The binder covers a patch of helices and short loops on the target, a TIR domain-containing protein from Fibrobacteraceae. One edge of this patch is rich in lysine, the middle is greasy and aromatic, and the far side mixes an acidic residue with exposed backbone. The binder is a minibinder that lays two helices across it. Every structure and every binding effect below came from a prediction model, not from a laboratory test.

Target sequence: MALFNINRFEKIARESRGTIVESAAQESVRLNSEMYCFSQFDDLKKYDIFLSHSYKDRIAVAGLVKYLKKQYGYEIYVDWIEDNTLDRTSVTKETANVIKNRMKNCKCLFYVTSENAPSSKWMPWELGLMDGLKGRVAICPLIRGTSSSDVYQGQEYLGIYPYISENPKKGSDELTLWVNDNEACYVKFKAWLDGKLPCLHKDDE

Starting binder sequence: NEEDEELEEEFIDLLLASLQRLDAKLRDPGRTESQRAIIAYMARYTRSLLRSYRRERARRERREREEQ

On the target, the lysine edge is K93, K100 and K104. The middle holds A96, P124, W125, L127 and L129, and the far side runs from D131 and G132 to the stretch E156 to Y161. In the starting model, binder helix 1 set E8 and E10 against the lysines, F11 and L14 against the greasy middle, and R21 and K25 against D131. Helix 2 placed I38 and I39 near I160, and Y41, M42, Y45 and L49 around P124 and W125. This design was the first parent sequence.

Candidate 1: L7M/Q35Y

Here L7M/Q35Y sharply lowered predicted binding relative to the parent sequence. In the parent, L7 on helix 1 lightly touched target N97 and K100, while Q35 on helix 2 lay against G159 and I160. The model could not place the variant on the target with confidence, so its new contacts are unknown. Tyrosine is much larger than glutamine and may have crowded the G159 region, though L7M changed too.

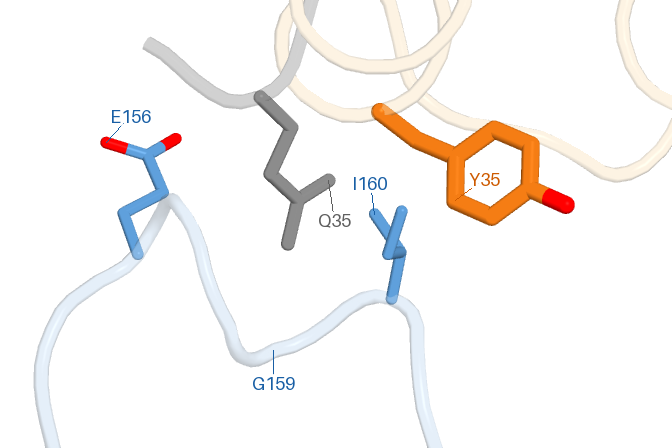
Close-up of Q35Y near target residues E156, G159 and I160, with the old side chain gray, the new one orange and the target blue. Dashes in these pictures mark polar contacts in a single prediction; the text counts only contacts that most of the models share.

Candidate 2: A17K/I38F

The binder was changed by A17K/I38F. What followed for predicted binding was enhancement, and both mutations were carried into the parent sequence. K17 on helix 1 still met target G132, as A17 had. On helix 2, I38 had touched E156, Y157 and I160; F38 met M123, Y157, L158 and I160. Binder T32 gained a hydrogen bond to E156, while R21 lost its salt bridge with D131 and R31 its bond to the G159 backbone. The larger aromatic side chain probably suited this greasy pocket.

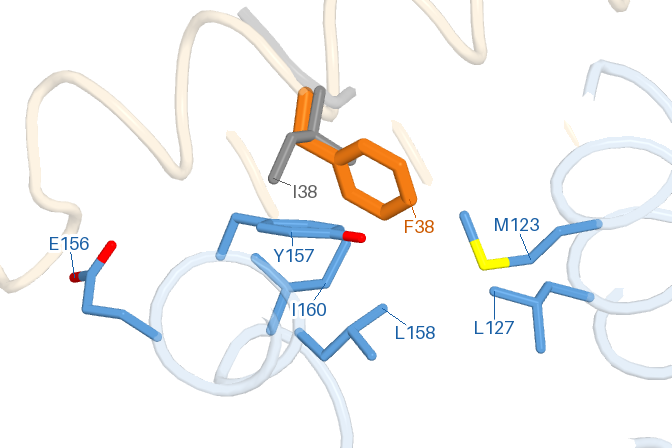
Close-up of I38F beside target residues M123, L127, E156, Y157, L158 and I160.

Candidate 3: F11L/Y45W/L49M

The entry for F11L/Y45W/L49M listed its predicted effect on binding as strongly unfavorable. In the parent, F11 sat against target A96, N97, K100 and L129; Y45 touched R88, P124 and W125 and bonded to the K121 backbone; L49 rested on W125. No trustworthy placement emerged for the variant. Tryptophan lacks tyrosine's hydroxyl, so the K121 bond may have been lost, but the three changes cannot be separated.

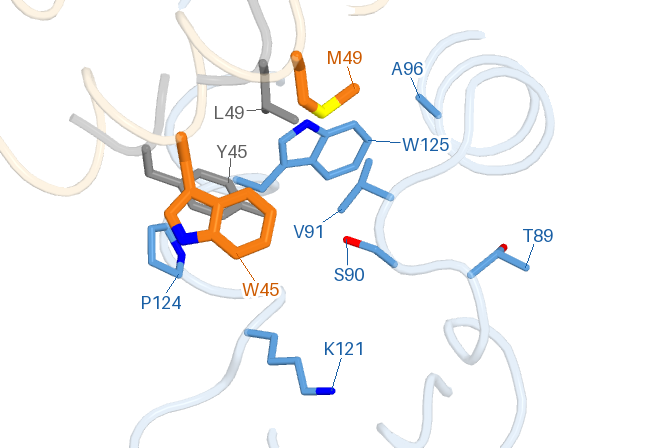
Close-up of Y45W and L49M near target residues T89, S90, V91, A96, K121, P124 and W125.

Candidate 4: R21N/Q35N/Y41I

Here R21N/Q35N/Y41I lowered predicted binding by a wide margin. R21 had bonded to the backbone of target D131, Q35 to the backbone of E156, and Y41 had leaned on P124. The model gave no reliable pose to show what replaced these contacts. Asparagine is shorter than arginine and carries no charge, which may suit it poorly to a site beside acidic D131.

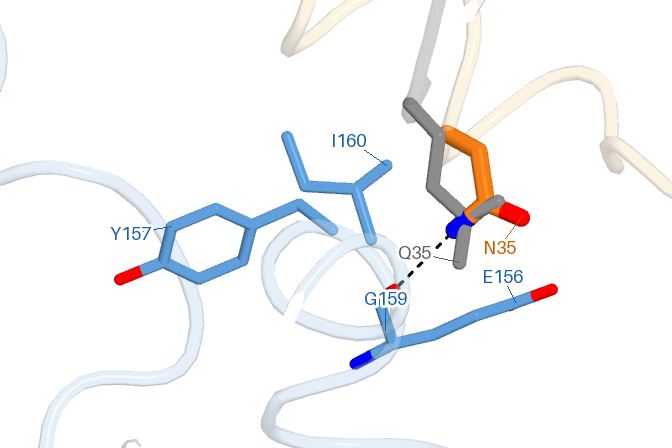
Close-up of Q35N near target residues E156, Y157, G159 and I160.

Candidate 5: E10P/K25R/M42F

The binder was changed by E10P/K25R/M42F. What followed for predicted binding was severe impairment. In the parent, E10 formed salt bridges with target K100 and K104, K25 paired with D131 and touched I160 and Y161, and M42 sat on P124 and L127. The variant's position on the target stayed uncertain. K25R kept its positive charge, whereas proline at 10 offered the lysines none, a likely but unisolated cost.

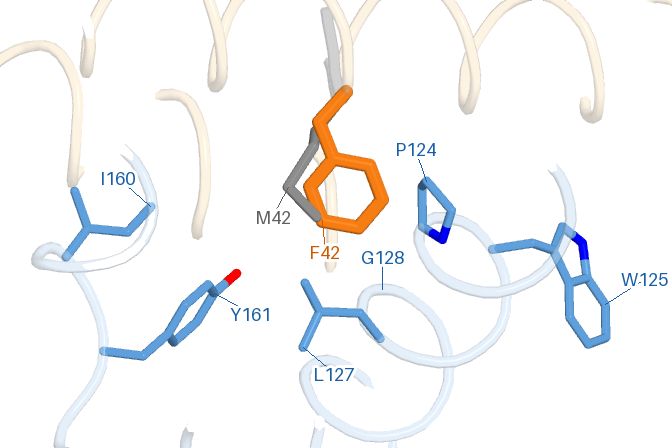
Close-up of M42F near target residues P124, W125, L127, G128, I160 and Y161.

Candidate 6: E8G/E10K/Y45F

The entry for E8G/E10K/Y45F listed its predicted effect on binding as heavily unfavorable. Binder E8 had paired with target K93 and E10 with K100 and K104, while Y45 had bonded to the K121 backbone. Again the model settled on no dependable pose. E10K set a positive charge where the target is already positive, so repulsion is a plausible reason.

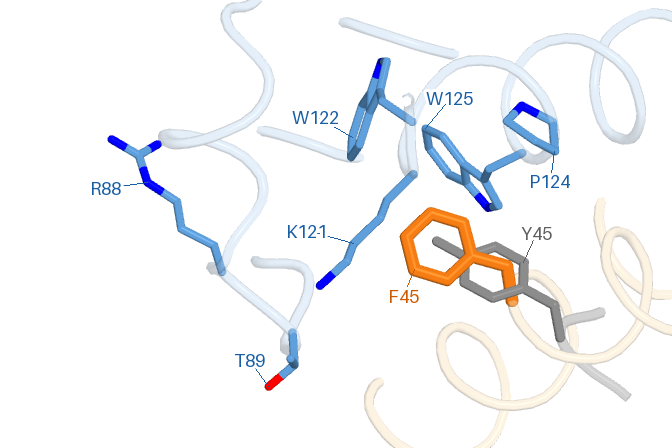
Close-up of Y45F near target residues R88, T89, K121, W122, P124 and W125.

Candidate 7: L15F/R21K

Here L15F/R21K raised predicted binding, and both mutations joined the parent sequence. L15 on helix 1 had no lasting target contact, while F15 lightly touched W125. K21 stayed against D131 but gave up R21's bond to the D131 backbone and its contact with G135. The larger aromatic side chain at 15 may have helped by reaching W125, though the pair was tested together.

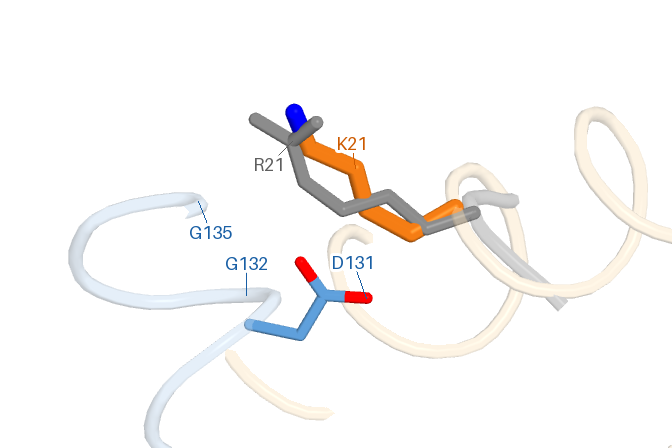
Close-up of R21K near target residues D131, G132 and G135.

Candidate 8: K17F/K21R

The binder was changed by K17F/K21R. What followed for predicted binding was impairment. The local contacts looked fuller: F17 met target L133, and R21 bonded to the backbone of D131 and G132. Away from these sites, however, L7 lost N97, E8 lost its salt bridge with K93, and E10 no longer lay against K100. That weakening along the lysine edge fits the result, but the contacts do not show what caused it.

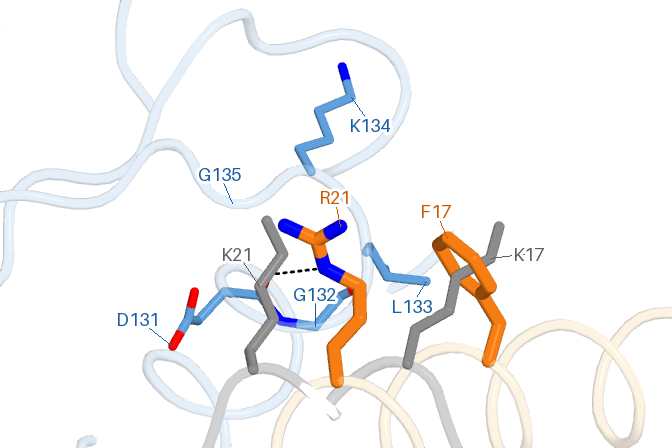
Close-up of K21R and K17F near target residues D131, G132, L133, K134 and G135.

Candidate 9: E8Y/L14A/K21R

The entry for E8Y/L14A/K21R listed its predicted effect on binding as favorable, and all three mutations were kept. Y8 exchanged the salt bridge with target K93 for contact with V91. A14 let go of K100 and L129 but stayed on G132 and L133. R21 regained both a salt bridge with D131 and a bond to its backbone. Elsewhere, F11 reached W125 and Y53 bonded to it. Arginine's positive charge suits D131, yet K21R had also appeared in the weaker candidate 8, so it cannot take the credit alone.

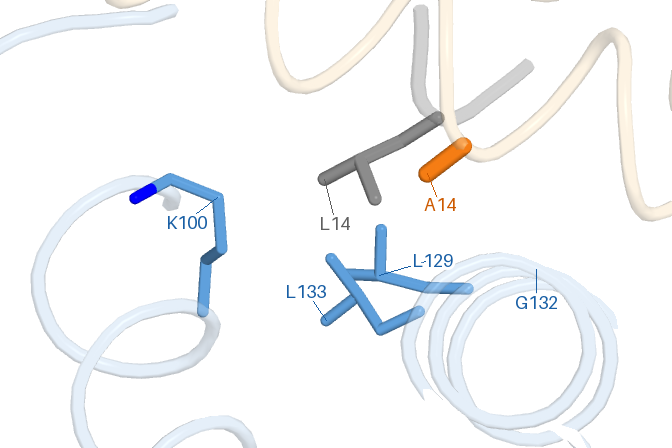
Close-up of L14A near target residues K100, L129, G132 and L133.

Candidate 10: E10Y/F38M

Here E10Y/F38M greatly lowered predicted binding. Y10 still touched target K100 and added L133, but the salt bridges with K100 and K104 were gone. M38 met E156, Y157 and I160 and dropped L158. Losing a negative charge opposite two lysines is a reasonable explanation, with F38M as a possible contributor.

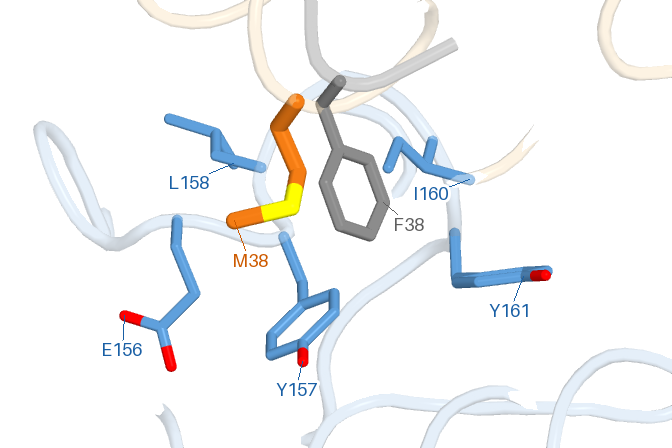
Close-up of F38M near target residues E156, Y157, L158, I160 and Y161.

Candidate 11: E3S/F11V/A14G

The binder was changed by E3S/F11V/A14G. What followed for predicted binding was marked impairment. E3 had paired with target K93; S3 made no lasting contact. F11 had spanned V91, A96, N97, K100, W125 and L129, whereas V11 kept only A96 and K100. G14 made just light contact with L129, G132 and L133. Valine is smaller and has no ring, which probably left the greasy middle less well covered.

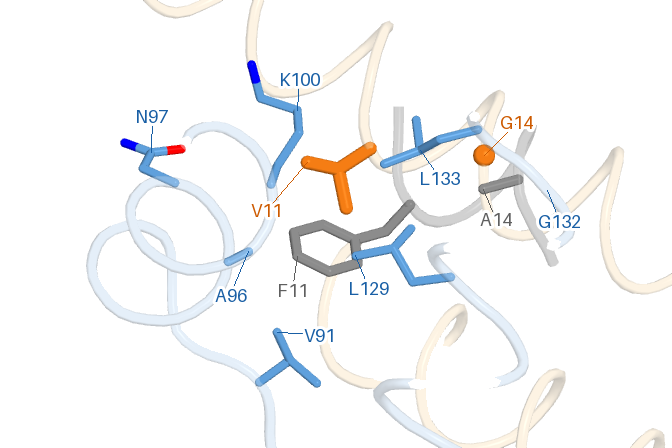
Close-up of F11V and A14G near target residues V91, A96, N97, K100, L129, G132 and L133.

Candidate 12: L7V/A14T/R31Y

The entry for L7V/A14T/R31Y listed its predicted effect on binding as unfavorable. V7 held the same target residues as L7, V91 and N97. T14 kept G132 and L133 and added L129, and Y31 stayed on I160 as R31 had. Binder Y45 even gained a bond to the W125 backbone. These contacts do not explain the decline.

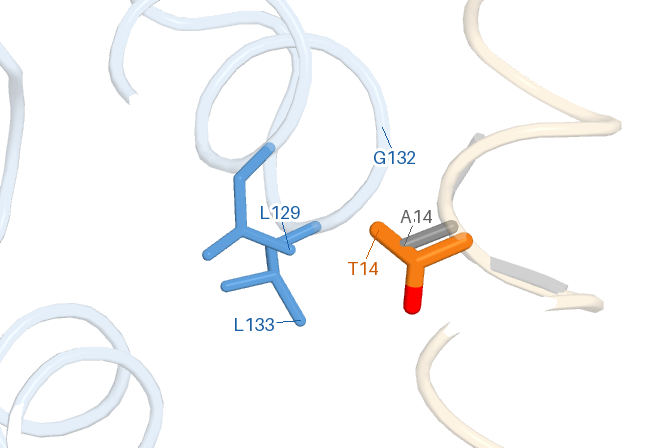
Close-up of A14T near target residues L129, G132 and L133.

Candidate 13: F15Y/Q35K/Y45F

Here F15Y/Q35K/Y45F lowered predicted binding. Y15 bonded to the backbone of target W125 but no longer packed against its side chain. K35 lost Q35's bond to the E156 backbone and its contacts with Y157 and I160, leaving only light touches on Q155 and G159. F45 kept P124 but lost W125 and the K121 backbone bond. Phenylalanine has no hydroxyl to make that bond, one possible cost among several.

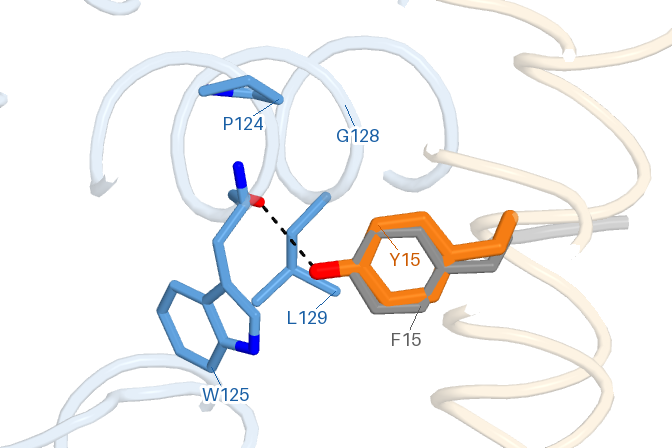
Close-up of F15Y near target residues P124, W125, G128 and L129.

Candidate 14: K17R/T32I/L49R

The binder was changed by K17R/T32I/L49R. What followed for predicted binding was severe impairment. In the parent, K17 touched target G132, T32 hydrogen-bonded to E156, and L49 rested on W125. The model was unsure how the variant would sit, so no replacement contacts can be read. Isoleucine's side chain cannot hydrogen-bond to E156, which may be part of the loss.

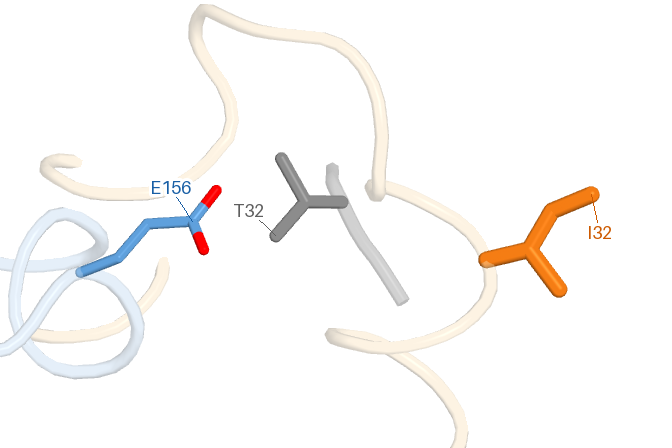
Close-up of T32I near target residue E156, with the variant laid onto the earlier design's pose.

Candidate 15: K17L/Y41V

The entry for K17L/Y41V listed its predicted effect on binding as strongly unfavorable. L17 touched target G132 only lightly, and V41 lost the contact that Y41 had made with P124. L7 gained K100. Valine is smaller than tyrosine and lacks its ring, so an uncovered P124 is a fair inference, though K17L may also have mattered.

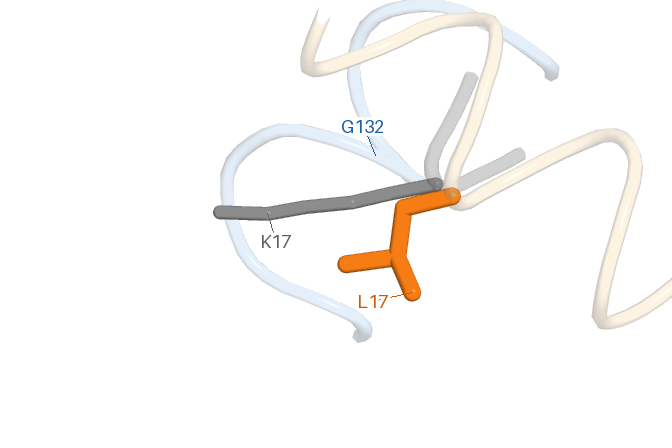
Close-up of K17L near target residue G132.

Candidate 16: Y45M/T46H/E67A

Here Y45M/T46H/E67A raised predicted binding, and all three mutations entered the parent sequence. M45 kept target P124 but gave up W125 and the K121 backbone bond. H46 lightly touched P124 and G128, where T46 had no lasting contact, and position 67 met nothing before or after. Elsewhere, L22 reached I160, R31 reached G159, and Q35 bonded to the Q155 backbone. The gain fits those distant contacts better than the losses at 45, but the contacts do not show how the mutations produced them.

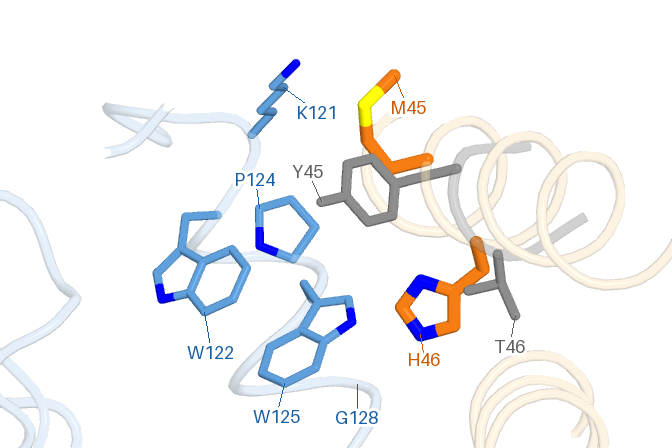
Close-up of Y45M and T46H near target residues K121, W122, P124, W125 and G128.

Candidate 17: S18A/M42L

The binder was changed by S18A/M42L. What followed for predicted binding was impairment. A18 stayed on target G128, as S18 had. L42 kept P124 but lost M123, I160 and Y161, and the contacts of L22 with I160 and R31 with G159 disappeared, as did Q35's bond to Q155. Leucine is as greasy as methionine, so side-chain shape may matter here as well as greasiness.

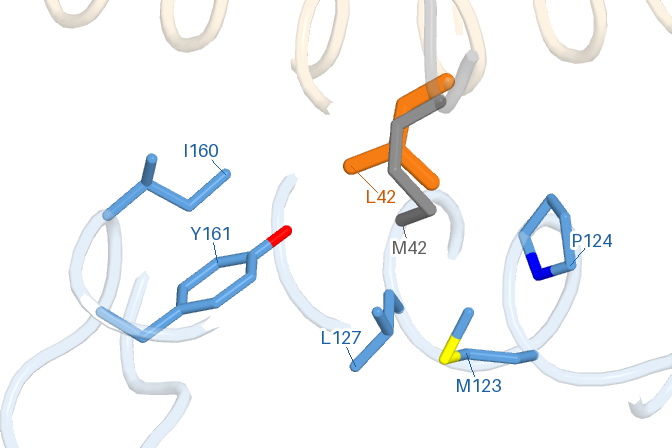
Close-up of M42L near target residues M123, P124, L127, I160 and Y161.

Candidate 18: L7D/R21Y/Y53E

The entry for L7D/R21Y/Y53E listed its predicted effect on binding as deeply unfavorable. D7 formed a salt bridge with target K100 but lost K93 and N97. Y21 turned to I160 and Y161, abandoning D131. E53 lost Y53's hydrogen bond to W125, and D4 lost its salt bridge with K93. Uncharged tyrosine cannot replace arginine's salt bridge with D131, a likely part of the drop.

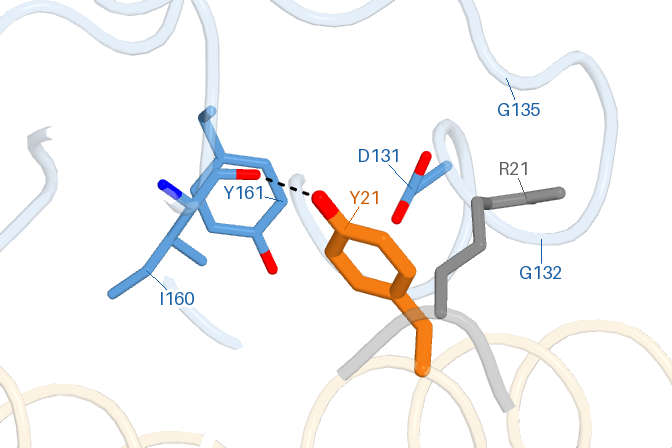
Close-up of R21Y near target residues D131, G132, G135, I160 and Y161.

The best design

The best design overall was candidate 16, predicted to bind far better than the starting sequence. It carries E8Y, L14A, L15F, A17K, I38F, Y45M, T46H and E67A; position 21 is arginine again.

Final binder sequence: NEEDEELYEEFIDAFLKSLQRLDAKLRDPGRTESQRAFIAYMARMHRSLLRSYRRERARRERREREAQ

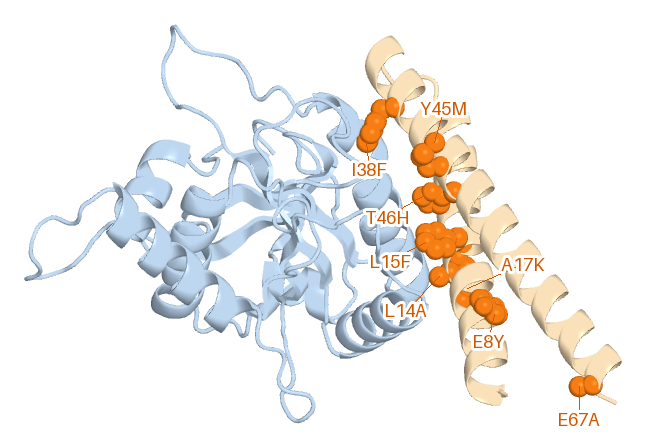
The whole final complex, with the target pale blue, the binder pale orange, and the side chains that differ from the start shown as orange spheres.

What this target wants from a binder

The predictions favor acidic side chains facing the target's lysine edge. E10 matters most clearly: proline, lysine and tyrosine there all appeared in much weaker candidates. Position 8 is more forgiving, since tyrosine replaced glutamate in an improved design.

The greasy middle favors large side chains at 11 and 15, with phenylalanine the best seen at both, and a small alanine at 14. At 21, a positive charge suits D131; arginine and lysine both served, while asparagine and tyrosine came with large losses. Lysine at 17 was kept, but the failure of arginine there, in company, means charge alone does not explain it.

On helix 2, the predictions favor glutamine at 35, phenylalanine at 38, tyrosine at 41, methionine at 42 and leucine at 49. Position 45 accepted methionine, despite fewer direct contacts than tyrosine.

The changes to avoid are removing or reversing the charge at 10, shrinking F11 or Y41, and taking the positive charge from 21. Mutations were always tested in groups, so each of these lessons is a leaning, not an isolated effect.